Designing a minibinder against Cas2

The target was Cas2, a CRISPR-associated endoribonuclease from Sulfolobaceae. Its site comprised a beta strand, a neighbouring helix and loops, including one near the end of the chain. All structures and effects on binding were computed, not measured.

Target sequence: MYIEVAFDISSEKIRGKLRRYLRSMGLSMVNKSVYAGVGSYKTASLVSERAERIIEDNDNVYIVVIQDWEYSSINCTKDGCVKISERKLEVL

Starting binder, 63 residues: MEEIKEIEIVKDENGKITIYAKVGDNEMEFIKSKGIVIVVVKSKDEDVPIKAVKFLIALILSL

The binder's fourth strand paired with the target's strand, with backbone hydrogen bonds joining binder G35, V37, V39 and V41 to target V61, I63, V65 and Q67. The binder's helix rested against target Y62 and L89. Each step edited the running best, and its edits were kept only if they improved on it.

Step 1 changed I to V at position 36, V to I at 41 and K to E at 42, and the modelled interface improved. The smaller V36 lost target I55 but stayed against S48, A51, E52 and V61. Binder I41 kept its backbone bonds, while E42 sat near the like-charged target D68. Binder S33 gained a hydrogen bond to target E52 and binder I38 reached target S48, though binder K54 lost its salt bridge to target E90. A closer fit along the target helix may have outweighed the losses. All three edits were kept.

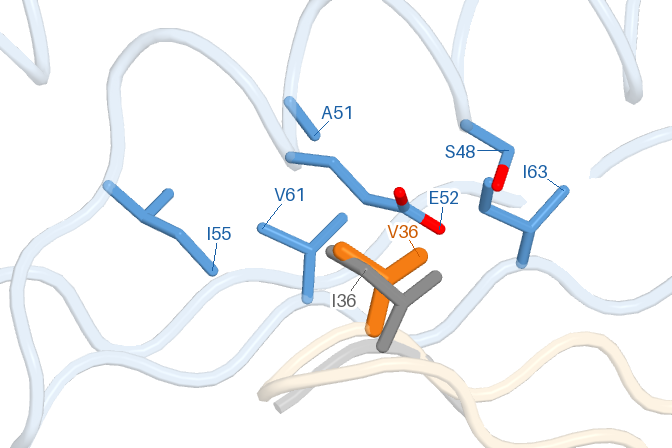
I to V at position 36 beside target S48, A51, E52 and I55, with the old side chain gray, the new one orange and target residues blue. The close-ups each come from a single predicted structure, whose polar contacts are dashed; the text goes by what most predictions agree on, which may be fewer bonds.

Step 2, V to W at position 36, I to W at 41 and D to Q at 45, was predicted to be severely damaging. The binder could not be placed reliably. V36 had nestled between the target's helix and strand, and I41 lay in the paired strand, so tryptophan was probably too bulky at one or both.

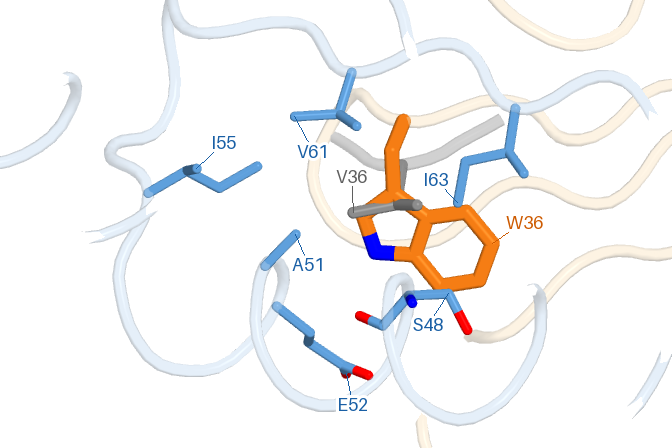
V to W at position 36, with target S48, A51, E52 and V61.

Step 3, G to V at position 35, came out far behind in the prediction. The glycine's backbone had hydrogen-bonded to target N60 and V61, and with valine no dependable complex emerged. This loop likely needed glycine's small size or its unusual backbone angles.

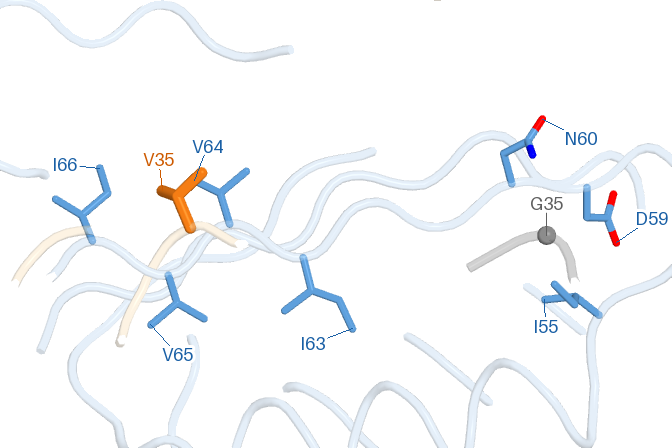
G to V at position 35, overlaid on the earlier complex near target I55, D59 and N60.

Step 4 changed D to E at position 45, E to G at 46 and K to Y at 54, which was predicted to be tolerated, without gain. Contacts with target R87, E90 and L92 went, but so did the like-charge pairing of binder E46 with target E86. These effects may have cancelled, and the edits were dropped.

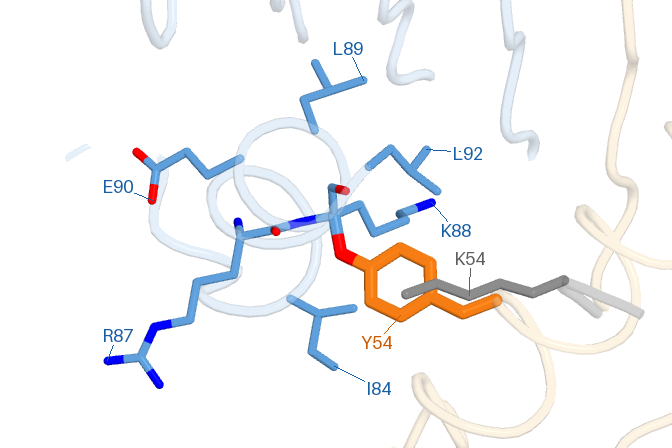
K to Y at position 54, with target L89, E90 and L92.

Step 5, S to D at position 33 and E to K at 42, was expected to reduce affinity sharply. Binder K42 lay against target Q67, but D33 replaced the hydrogen bond to target E52 with a nearby negative charge. Binder G35 and V36 also lost their contacts with target N60 and V61, respectively. Repulsion from E52 seemed the likelier cause.

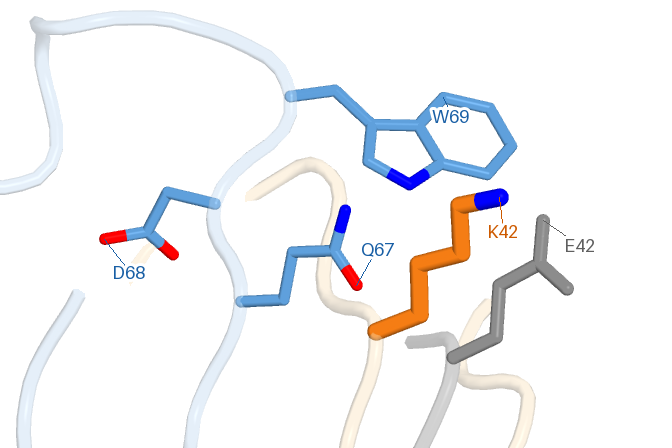
E to K at position 42, with target Q67, D68 and W69.

Step 6 changed V to T at position 36, V to I at 37 and I to V at 41, and the modelled interface deteriorated badly. No trustworthy arrangement remained to inspect. Threonine may have put a hydroxyl into a largely nonpolar niche, or I37 may have crowded target Y62, but neither was tested alone.

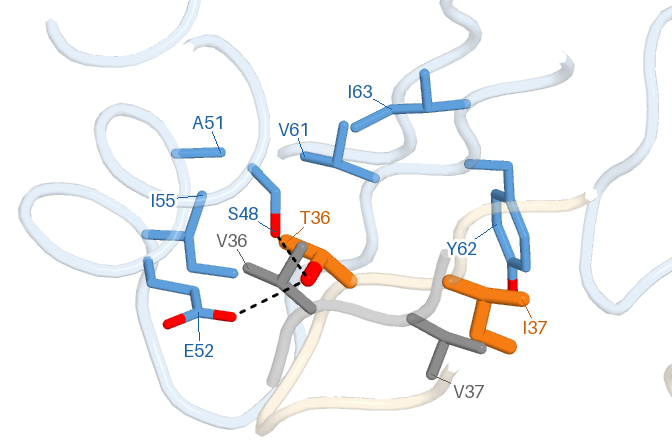
V to T at position 36 and V to I at 37, with target A51, V61 and Y62.

Step 7, G to I at position 35 and V to L at 39, was predicted to be very harmful. Both original residues had bonded to the target strand's backbone, V39 also touching target V64, and the variant found no convincing fit. Given step 3, losing glycine was probably enough.

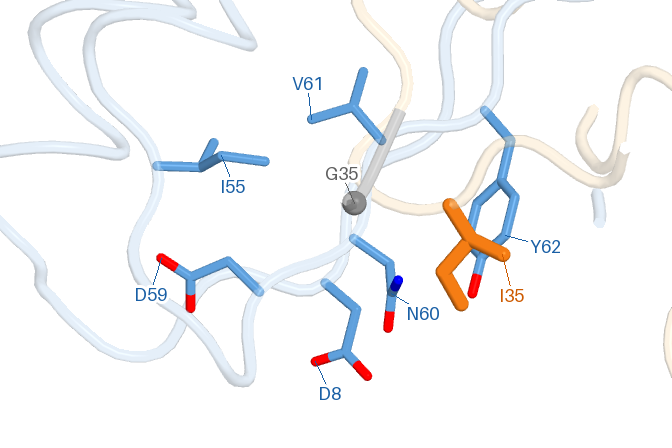
G to I at position 35, superimposed on the earlier complex near target D59, N60 and V61.

Step 8, E to G at position 46 and K to R at 54, was expected to enhance affinity. Glycine gave up most contact with target R87 but removed the acid near target E86. Where K54 had touched target L92, R54 formed a salt bridge with target E90. Both changes plausibly suited this acidic stretch, and both entered the running best.

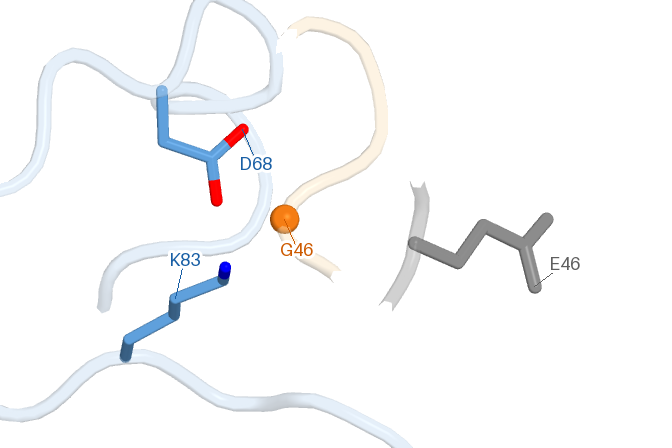
E to G at position 46, with the old binder overlaid on the new complex and target D68 and K83 drawn.

Step 9 changed N to Y at position 26, S to D at 33 and R to K at 54, and fell far behind in the prediction. Position 26 made no lasting contact, and K54 still paired with target E90. D33 again faced target E52, while binder G35, V36 and I38 lost contacts. The echo of step 5 pointed to the aspartate.

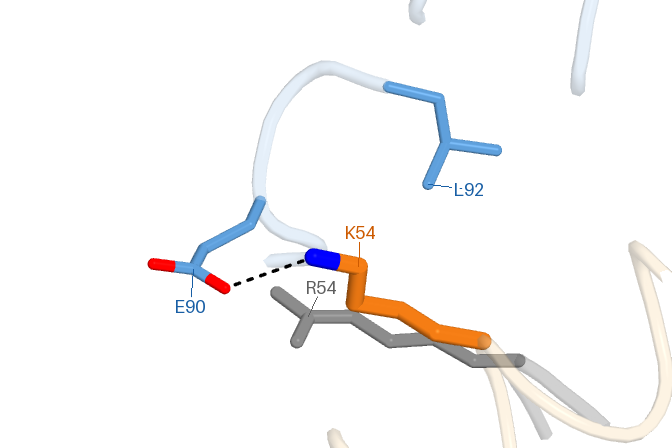
R to K at position 54, with target E90 and L92.

Step 10, K to L at position 44, R to L at 54 and L to A at 61, was predicted to be highly damaging. L44 only grazed target D68, and L54 traded the salt bridge for contact with target V91 and L92. A61 lost a light touch on target N60 and Y62, and binder G35 lost its bond to N60. Any of these losses could have contributed.

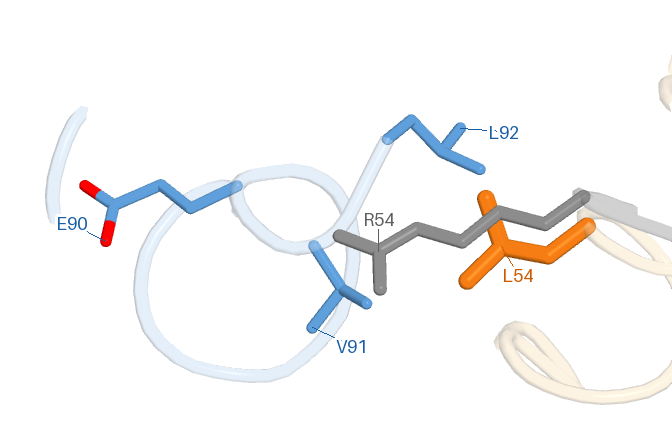
R to L at position 54, with target E90, V91 and L92.

Step 11, R to Y at position 54, was expected to reduce affinity. Tyrosine leaned on target L92 but could not form the salt bridge with target E90, suggesting that the charge pair was worth more than the added packing.

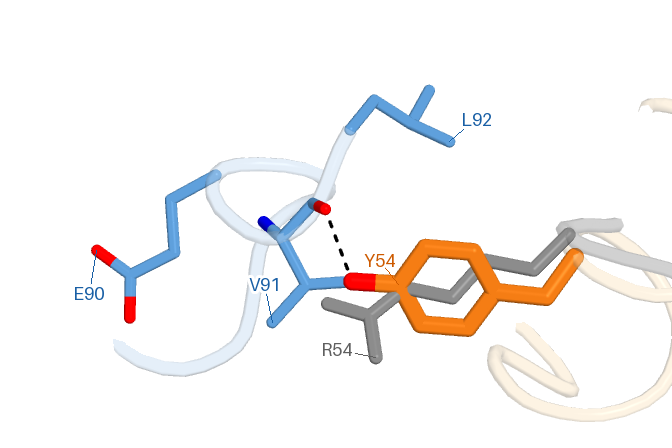
R to Y at position 54, with target E90, V91 and L92.

Step 12 changed K to L at position 22, I to L at 38 and V to I at 48, and came out ahead in the prediction. Binder L22 had no regular partner on the target. L38 kept target I63 but left target S48, and binder I48 touched target I66 and L89 as valine had. These contacts did not explain the gain. All three edits were carried forward.

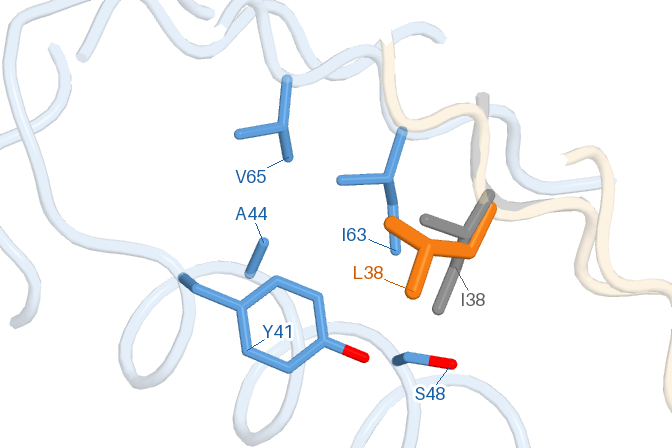
I to L at position 38, with target A44, S48, I63 and V65.

Step 13, V to R at position 37, D to Y at 47 and L to V at 61, made the modelled interface deteriorate steeply. The binder's placement became uncertain. Its V37 and L61 had both lain against target Y62, and D47 had formed a salt bridge with target R87. Disturbing that nonpolar cluster, removing the charge pair, or both could have been responsible.

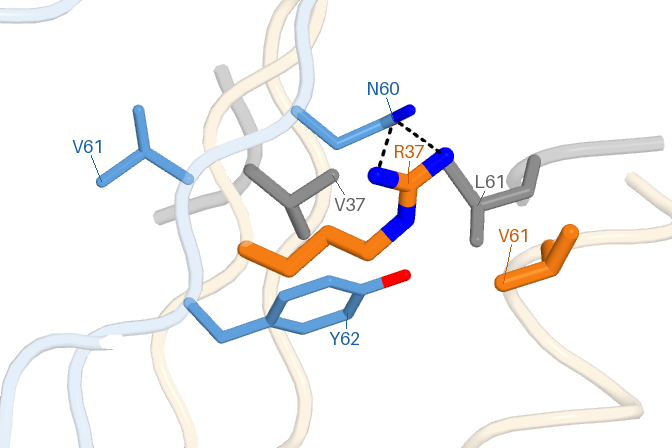
V to R at position 37 and L to V at 61, with target N60, V61 and Y62.

Step 14, V to T at position 40, was predicted to be harmless but no better. Valine had sat against target Y41 and Q67, whereas threonine merely brushed target Y41 and V65, so this packing seemed to matter little. Valine stayed.

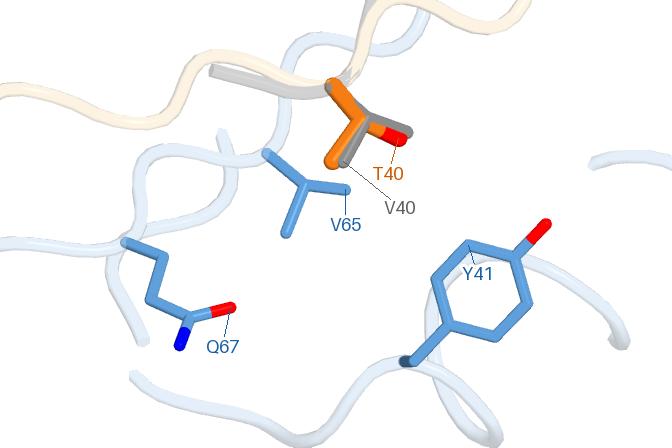
V to T at position 40, with target Y41, V65 and Q67.

Step 15 repeated R to Y at position 54 and came out about level in the prediction. In this running best, arginine only skimmed target V91 and L92, while tyrosine settled against target L89 and L92. Unlike in step 11, there was no salt bridge to lose, which may explain the difference. Arginine was retained.

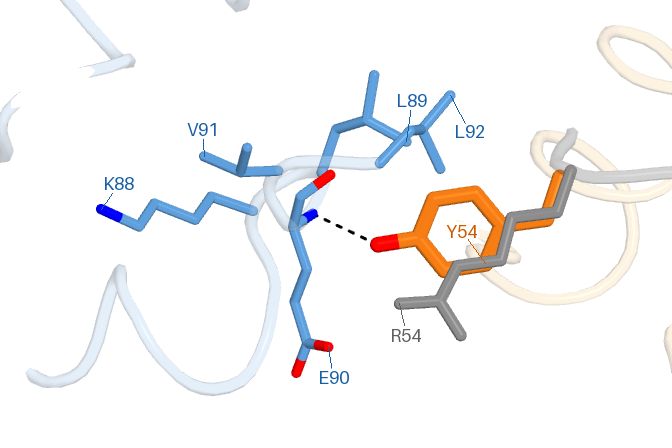
R to Y at position 54, with target L89, E90, V91 and L92.

Step 16, S to R at position 33, was predicted to be helpful and was kept. Arginine lay against target E52 in place of serine's hydrogen bond, and binder E42 gained contact with target Q67. A positive charge near E52 was a plausible benefit, although no salt bridge appeared.

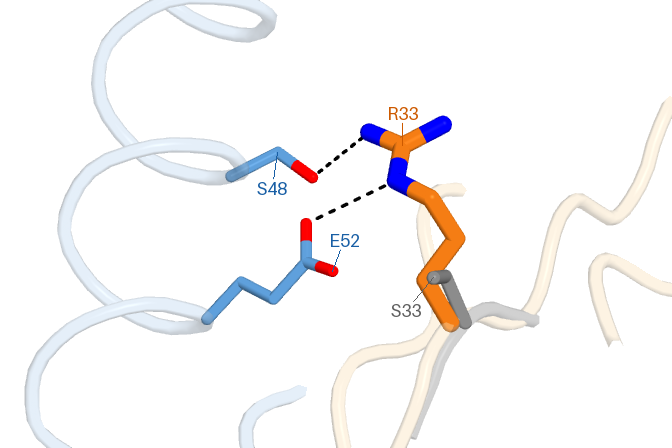
S to R at position 33, with target S48 and E52.

The design from step 16 was the overall best, far ahead of the start in the prediction and with a confidently modelled interface. It carried L22, R33, V36, L38, I41, E42, G46, I48 and R54.

Final binder: MEEIKEIEIVKDENGKITIYALVGDNEMEFIKRKGVVLVVIESKDGDIPIKAVRFLIALILSL

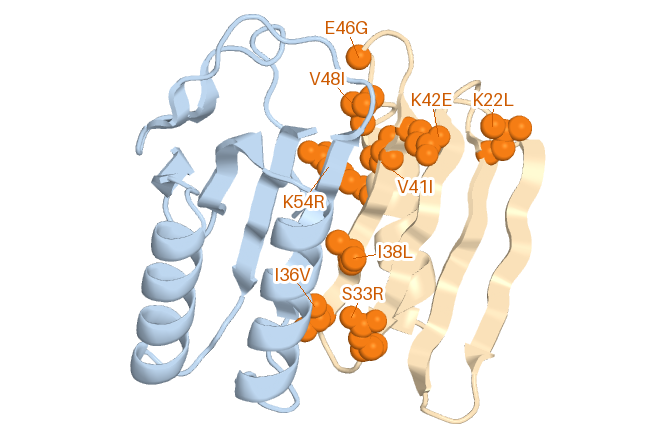
The whole final complex, with the target pale blue, the binder pale orange and side chains that differ from the start as orange spheres.

Overall, the predictions favored a binder that paired with the target strand from V61 to Q67 through the backbones of its positions 35, 37, 39 and 41. They favored glycine at 35 and modest aliphatic side chains from 36 to 41, though 40 also accepted threonine. Nonpolar binder residues 37, 57 and 61 covered target Y62, while 48 and 50 met target L89. At the edges, the predictions preferred arginine at 33 beside target E52, and at 54 when it reached target E90, as it did in the final design. They argued most directly against a branched residue at 35. On the weaker evidence of combined edits, they also disfavored aspartate at 33, tryptophan at 36 or 41, polar or charged residues at 36 or 37, and a shorter side chain at 61.